# Side-chain replacements in a minibinder against a potassium channel protein

Our target is a potassium channel domain-containing protein from Bacteroidota.

Target sequence: MALSVSLLTLLHGAQCTIWAATFYFNPNIDNLYSFEEAIYFSLITFTTVGYGDVVIDSEWKILAGLEAINGIMMVGWSTALMFSYLQIILKKNIAQ

Starting binder: MSEAKLDGHLAKSAGHQIKADFDVILPVFDYQNNPSITLAELVKAVFKDLDKAGKQEKKDLKDMQDDAN

Structure prediction before any mutation:
Amino acid sequence: MALSVSLLTLLHGAQCTIWAATFYFNPNIDNLYSFEEAIYFSLITFTTVGYGDVVIDSEWKILAGLEAINGIMMVGWSTALMFSYLQIILKKNIAQ
Amino acid sequence: MSEAKLDGHLAKSAGHQIKADFDVILPVFDYQNNPSITLAELVKAVFKDLDKAGKQEKKDLKDMQDDAN
Repeated sequence: MALSVSLLTLLHGAQCTIWAATFYFNPNIDNLYSFEEAIYFSLITFTTVGYGDVVIDSEWKILAGLEAINGIMMVGWSTALMFSYLQIILKKNIAQ
Repeated sequence: MSEAKLDGHLAKSAGHQIKADFDVILPVFDYQNNPSITLAELVKAVFKDLDKAGKQEKKDLKDMQDDAN
């Protein structure tokens, strides 16, 4: 159980990092001063938290919206996998 | 089925999700670097890639459930 939770956490961390790279390396997005700040922006966007303390220029805002859609779907899929994992474990324990 | 085998299925599906994320990122990257790509073309490409990812997720879930039986 702990290993599977860690795996899914690392998966979503990796996904946020991939999205952060697309924003950080865009020369027209100049308000992400470090890769760490880009990762923060992606974390709050991917999870749909969107604190609004870090934002990107209006011409690129739609990309943040696409990241949010991508994030909610990916998290939903990983949640479904985890639920099935738990159901398999519970069936094993109940059958004993 | 051992937890190791279930963890294997999760790792395999995590790999498929990373690939799906790269597939979604390519049209996003192209849109940023190619002014001839319209917003409509970008949205269409992203949703096509998300649909493909959803189909792969369904297969991954089925594979895990089938292996458990």

Every structure and binding effect we discuss is a computed prediction, not a measurement.

## Round 1: A14Q+L42I+L50V

We begin with binder residues Ala14, which touches target Leu11; Leu42, which touches target Leu66; and Leu50, which meets target Asn70 and Met73.

Predicted affinity is about the same, so the starting design remains the current lead. Gln14 reaches further, adding target Leu7 and Leu8, while Ile42 only grazes Leu66 and Val50 loses Asn70. The gains and losses may cancel.

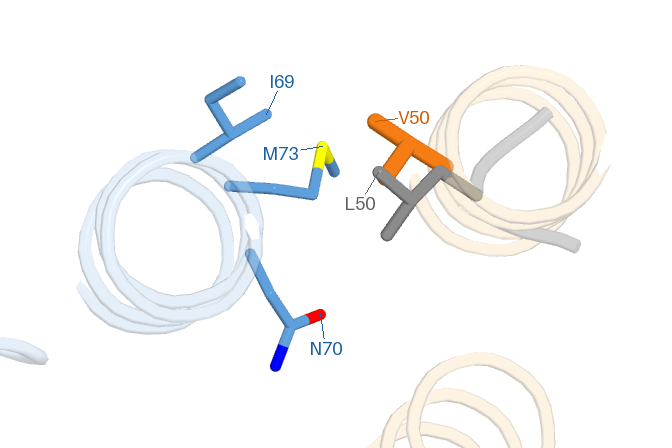
L50V, with the old side chain in gray, the new in orange, and target Ile69, Asn70 and Met73 in blue. Throughout, dashed lines are the polar contacts of just the one model drawn; the description keeps to bonds found in a majority of the models.

## Round 2: I18F+F22S+L50I

Binder Ile18 touches target Leu11 and Ile18, the latter also met by binder Phe22. Binder Leu50 lies against target Asn70 and Met73.

The modelled interface improves, and we carry all three replacements forward. Phe18 adds target Ala14, Ser22 nearly leaves the target, and Ile50 keeps the same partners. The new ring may cover this hydrophobic patch better, but we cannot credit it alone.

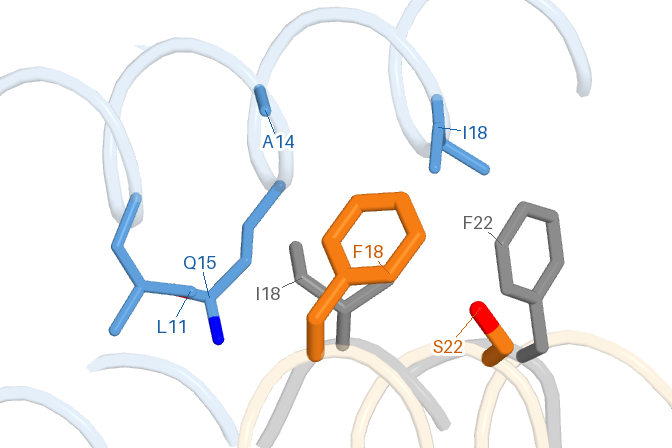
I18F and F22S beside target Leu11, Ala14, Gln15 and Ile18.

## Round 3: L6Y+Q32Y+I50F

Binder Leu6 rests on target Tyr85, Ile88 and Ile89. Gln32 hydrogen-bonds to target Asn26 and touches Trp60 and Leu63, while binder Ile50 meets target Asn70 and Met73.

Predicted affinity is much lower, and the current lead stands. Phe50 adds target Ile69, but Tyr6 loses Ile89, and Tyr32 loses Leu63 and the hydrogen bond. Bonds to target Tyr85 and from binder Gln17 to target Gln15 also break, suggesting that the rings disturb the fit.

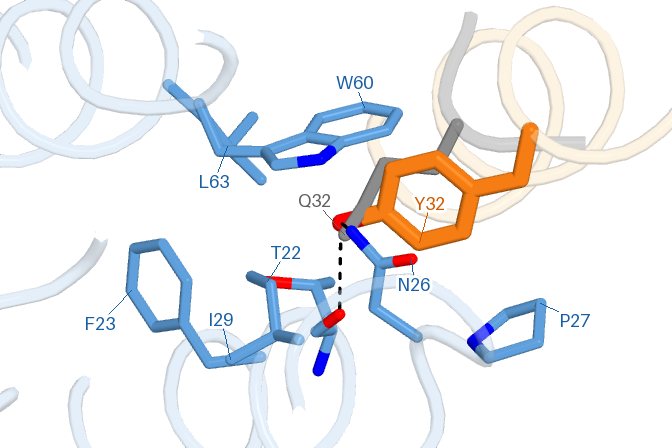
Q32Y among target residues including Asn26, Trp60 and Leu63.

## Round 4: F29V

Phe29, in the binder's first helix, has no consistent contact with the target.

The replacement is computed to be favorable and joins the current lead. Val29 touches target Thr22, and binder Asp7 now rests against target Tyr85. A compact side chain probably fits beside Thr22 more readily than a ring.

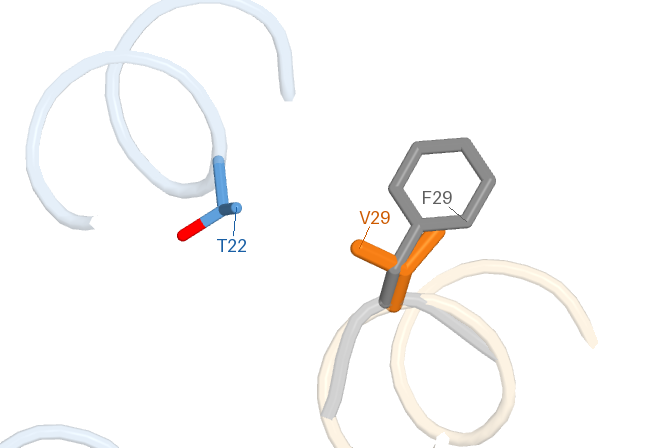
F29V next to target Thr22.

## Round 5: L42A

Over on the binder's second helix, Leu42 leans against target Leu66.

Trimming it is predicted to be harmless, though the current lead keeps leucine. Ala42 loses the contact, but binder Val43 now reaches Leu66 and may compensate.

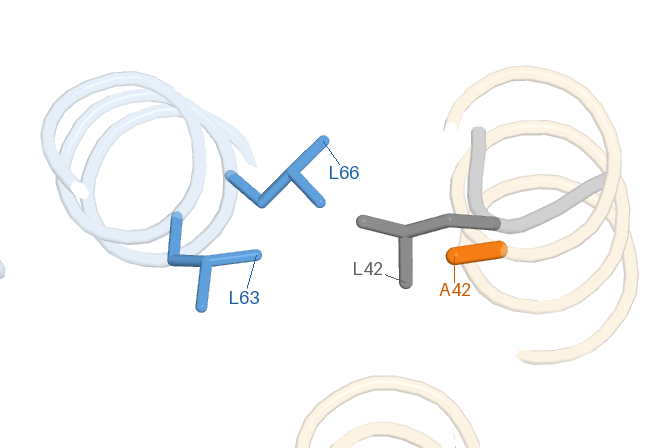
L42A with target Leu63 and Leu66.

## Round 6: L61P

Further along that helix, binder Leu61 touches target Leu81.

The modelled interface deteriorates severely, and we keep leucine. The variant cannot be reliably placed on the target. Proline lacks a backbone amide hydrogen and tends to kink helices, so the damage likely goes beyond a lost contact.

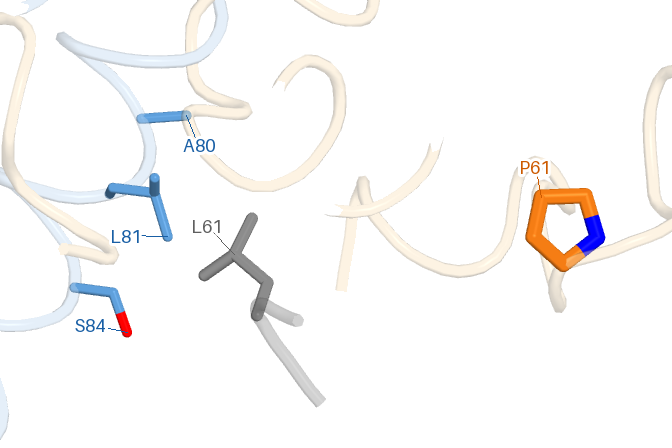
L61P laid onto the earlier design's pose, near target Ala80, Leu81 and Ser84.

## Round 7: Q17F+V24H+Q32V

Binder Gln17 touches target Leu11 and Met74, hydrogen-bonding to Gln15 and the Met74 backbone. Binder Val24 meets target Trp19 and Asn70, and binder Gln32 bonds to target Asn26 beside Trp60 and Leu63.

Predicted affinity decreases sharply, so nothing carries forward. His24 bonds to Asn70 but leaves Trp19, and Val32 retains only Trp60. Phe17 adds target Trp77 and Leu81, yet that packing apparently cannot make up for the glutamines' lost hydrogen bonds.

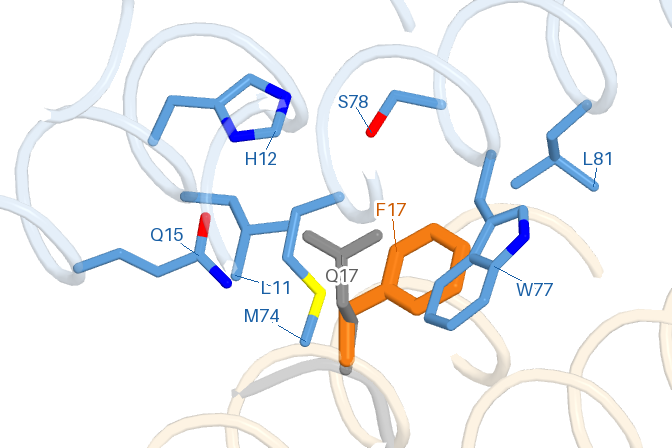
Q17F amid target Leu11, Gln15, Met74, Trp77 and Leu81.

## Round 8: A14F+G54W+M64V

In the binder, Ala14 touches target Leu7, Gly54 brushes target Trp77, and Met64 lies against target Ser84 and Ile88.

This combination is computed to be unfavorable and is set aside. Phe14 adds target Leu8, Leu11 and Leu81, and Trp54 reaches target Met73, but Val64 scarcely reaches its partners. Binder Glu3, Asp7 and Leu10 also lose contacts, perhaps because the added bulk shifts their helix.

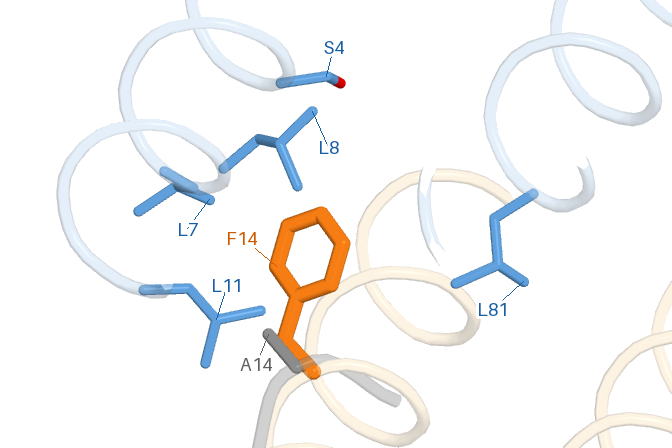
A14F facing target Ser4, Leu7, Leu8, Leu11 and Leu81.

## Round 9: S22A

Binder Ser22 makes only glancing contact with target Ile18.

Predicted affinity hardly moves, and serine stays. Ala22 has no lasting target contact, and binder Asp7 stops packing against target Tyr85. Position 22 seems peripheral enough to accept either small residue.

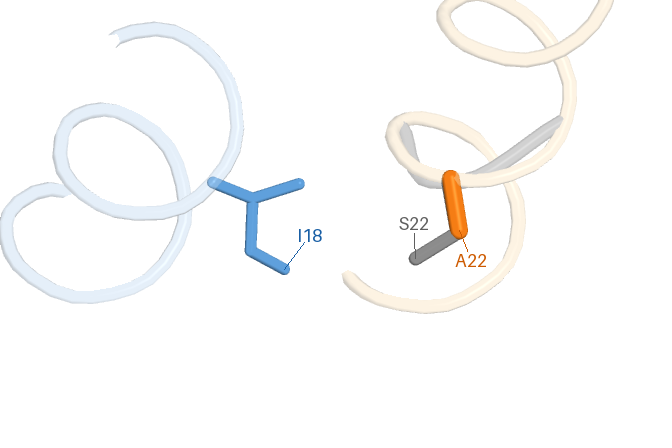
S22A beside target Ile18.

## Round 10: I25V+I50L+E57S

Here the binder residues are Ile25, against target Ile18 and Trp19; Ile50, against target Asn70 and Met73; and Glu57, against target Trp77.

The set is predicted to be very harmful, leaving the current lead in place. No dependable bound arrangement emerges. Packing may suffer on both helices, but this round cannot separate the causes.

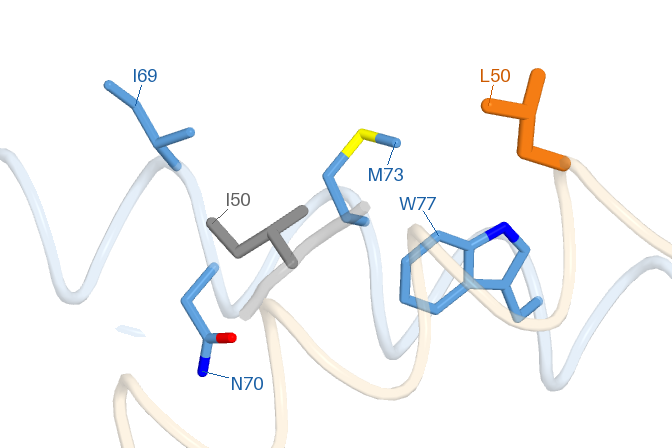
I50L superimposed on the earlier design's pose, with target Ile69, Asn70, Met73 and Trp77.

## Round 11: A53E

Ala53, in the binder's second helix, sits against target Trp77.

Predicted affinity is far lower, so alanine remains. The prediction settles on no convincing complex. A plausible reason is that glutamate brings a charge into largely nonpolar surroundings, where shedding its water is costly.

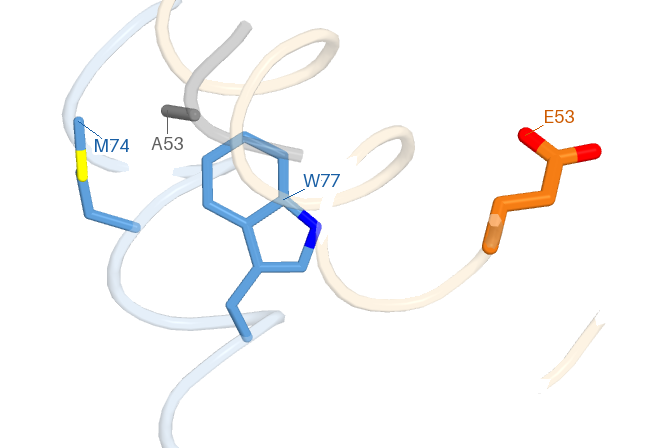
A53E laid onto the earlier design's pose, near target Met74 and Trp77.

## Round 12: A53L

We stay with binder Ala53 and its contact with target Trp77, now trying leucine.

The replacement is computed to be roughly neutral and is not retained. Leu53 touches target Met74 instead. Since a larger side chain is tolerated, glutamate's problem was more likely charge than size.

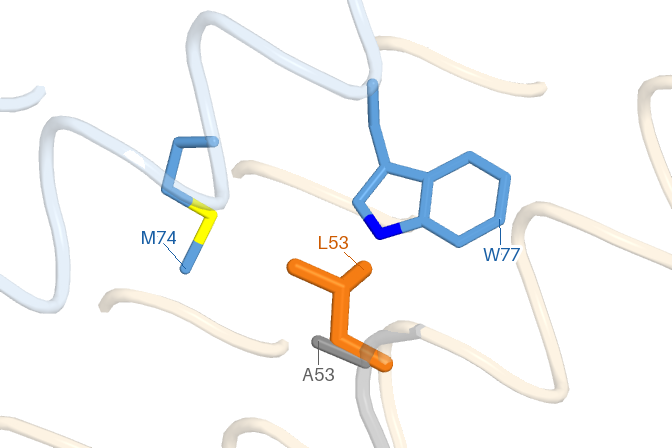
A53L with target Met74 and Trp77.

## Round 13: L10V+I50L+E57A

Binder Leu10 touches target Ser4, Leu81 and Tyr85. On the other binder helix, Ile50 meets target Asn70 and Met73, and Glu57 meets target Trp77.

The modelled interface deteriorates greatly, and the current lead holds. With no trustworthy placement, we have no contacts to inspect. As in round 10, I50L accompanies a shortened residue 57, making both suspects.

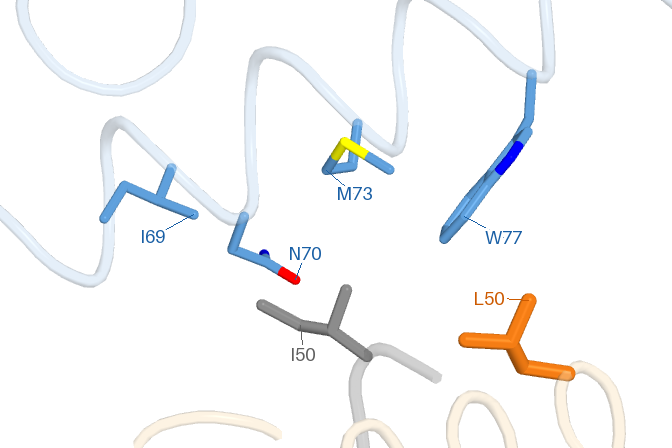
I50L overlaid on the earlier design's pose, beside target Ile69, Asn70, Met73 and Trp77.

## Round 14: L10V

Now only binder Leu10 changes, at its site against target Ser4, Leu81 and Tyr85.

Predicted affinity increases, and valine enters the current lead. Val10 keeps those partners and adds target Leu8, although binder Glu3, Ala14 and Val29 lose contacts. The shorter side chain may seat more snugly. Round 13's result therefore probably owed more to the accompanying replacements.

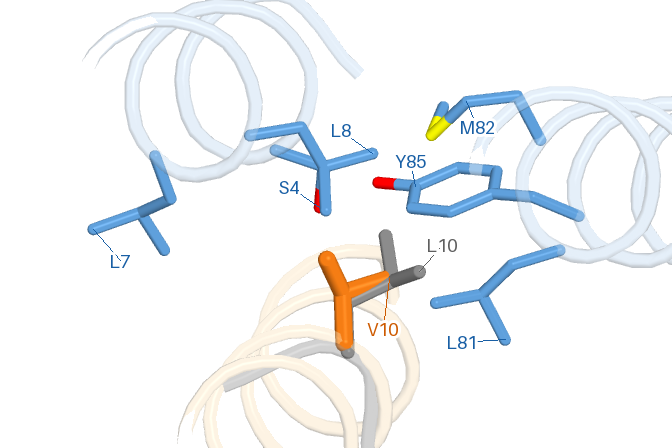
L10V among target Ser4, Leu8, Leu81 and Tyr85.

## Round 15: L6M+D21Q+F47P

Binder Leu6 contacts target Tyr85, Ile88 and Ile89. Binder Asp21 touches target Gln15 and hydrogen-bonds to Trp19 and Asn70, while binder Phe47 rests on target Ile69.

Predicted affinity is lower, and we keep none of these. Met6 loses Ile89, Gln21 gains target Met74 but gives up the Trp19 bond, and Pro47 leaves Ile69. The missing bond and a proline within a helix could both contribute.

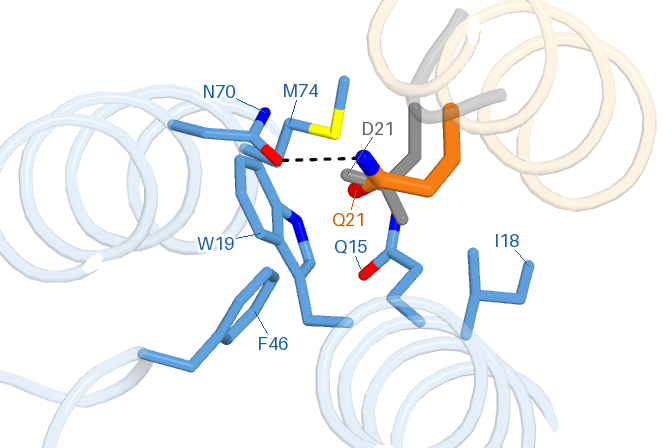
D21Q near target Gln15, Trp19, Asn70 and Met74.

## Round 16: I50L

Binder Ile50, against target Asn70 and Met73, now changes on its own.

The replacement is computed to be strongly unfavorable, so the current lead is unchanged. No reliable binding geometry appears, which suggests I50L contributed in rounds 10 and 13. Side-chain branching may matter, but the starting design accommodates leucine here, and the contacts do not explain the difference.

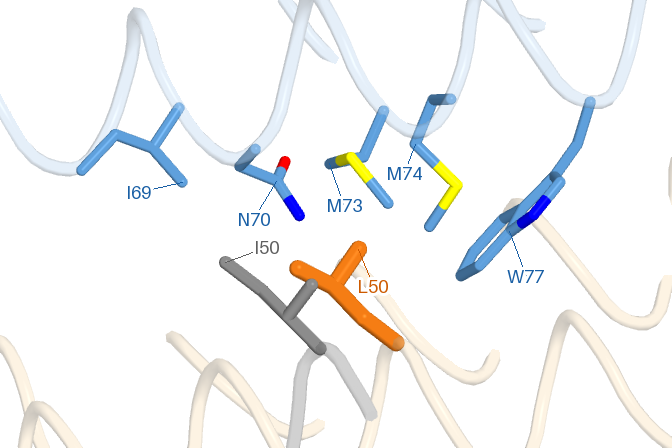
I50L with target Ile69, Asn70, Met73, Met74 and Trp77.

## Round 17: L26A+I50L+E57M

Binder Leu26 has no regular target partner. Ile50 again meets target Asn70 and Met73, and binder Glu57 lies against target Trp77.

Predicted affinity is higher, and all three replacements enter the current lead. Ala26 stays off the interface, Leu50 keeps isoleucine's partners, and Met57 spans Met73 and Trp77. Binder Ser13 also gains a hydrogen bond to Trp77. Flexible, nonpolar methionine may complete the packing that leucine needs, although an indirect effect of Ala26 is possible too.

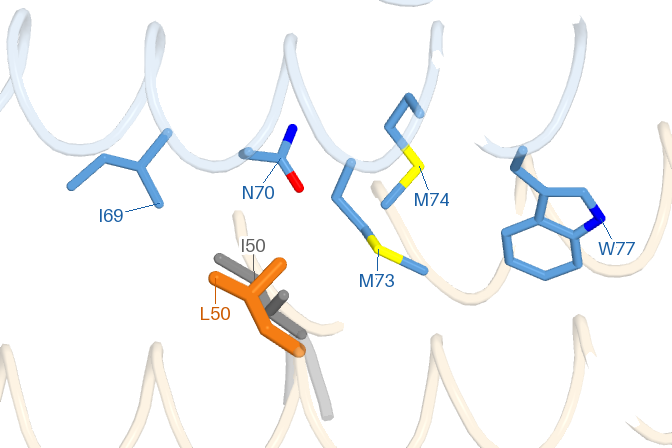
I50L facing target Ile69, Asn70, Met73, Met74 and Trp77.

## Round 18: Q32M

We return to binder Gln32, which hydrogen-bonds to target Asn26 and touches Trp60 and Leu63.

Predicted affinity is essentially unchanged, and glutamine stays. Met32 loses the bond but keeps those neighbors and adds target Thr22 and Phe23. Broader packing seems able to replace the bond, something neither tyrosine nor valine supplied.

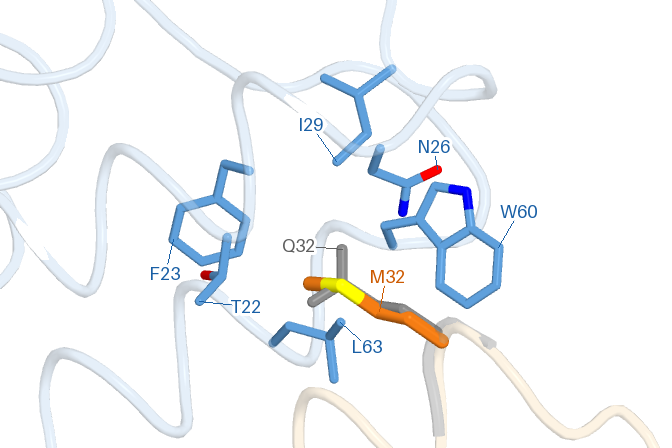
Q32M amid target Thr22, Phe23, Asn26, Trp60 and Leu63.

## Round 19: L6I+D7L+A14W

Binder Leu6 meets target Tyr85, Ile88 and Ile89. Binder Asp7 touches target Leu3 and Tyr85 and hydrogen-bonds to Ser4 and Tyr85, while binder Ala14 touches target Leu7.

These replacements are predicted to be highly harmful and are dropped. Trp14 adds target Leu8 and Leu11, but Ile6 loses Ile89, and binder Leu7 keeps only its packing against Tyr85. Lost hydrogen bonds and crowding by tryptophan are both plausible causes.

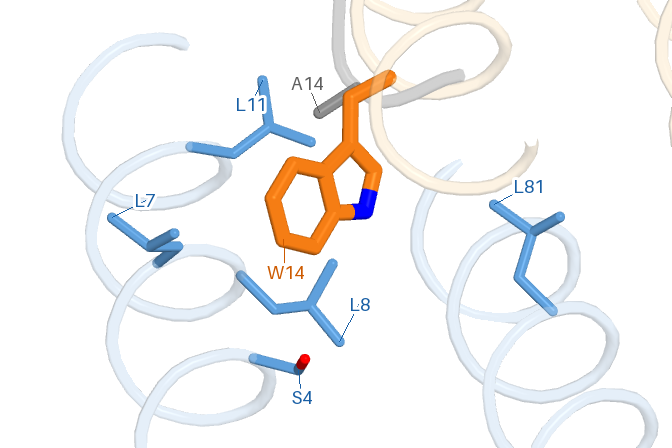
A14W beside target Ser4, Leu7, Leu8, Leu11 and Leu81.

## The design carrying L10V+I18F+F22S+L26A+F29V+E57M

The best design overall comes from round 17, with position 50 back at its original leucine. Its predicted affinity is much higher than the starting design's, and its interface is modelled with confidence.

Final binder: MSEAKLDGHVAKSAGHQFKADSDVIAPVVDYQNNPSITLAELVKAVFKDLDKAGKQMKKDLKDMQDDAN

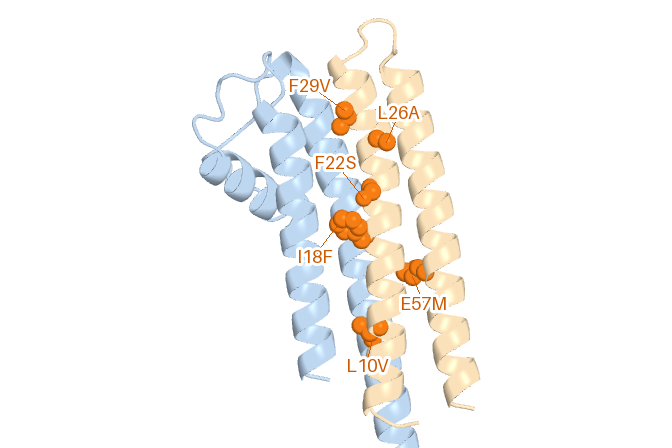
The whole final complex, with the target in pale blue, the binder in pale orange, and side chains that differ from the start as orange spheres.

So what does this target want? The predictions favor two intact helices presenting well-fitted hydrophobic side chains. On the binder's first helix, Leu6 covers target Tyr85, Ile88 and Ile89, and binder Phe18 covers target Leu11 and Ile18. Compact valines at binder positions 10 and 29 have the clearest support, since each is favorable alone. On the second helix, Leu50 and Met57 cover the patch around target Met73 and Trp77, and binder Leu61 meets target Ala80 and Leu81. Position 50 depends on context: isoleucine is preferred in the intermediate designs, while leucine works alongside L26A+E57M.

The predictions also favor keeping the binder's hydrogen-bonding residues: Asp7 for target Ser4 and Tyr85, Gln17 for target Gln15, Ser78 and the Met74 backbone, and Asp21 for target Trp19 and Asn70. That evidence comes from combined replacements, so it is less direct. There is more freedom elsewhere in the binder, with glutamine or methionine at 32, serine or alanine at 22, and alanine or leucine at 42 and 53.

They disfavor proline within the second helix, glutamate at 53 and, at least in the combinations tried, large rings at 14 or extra bulk that comes at the cost of hydrogen bonds.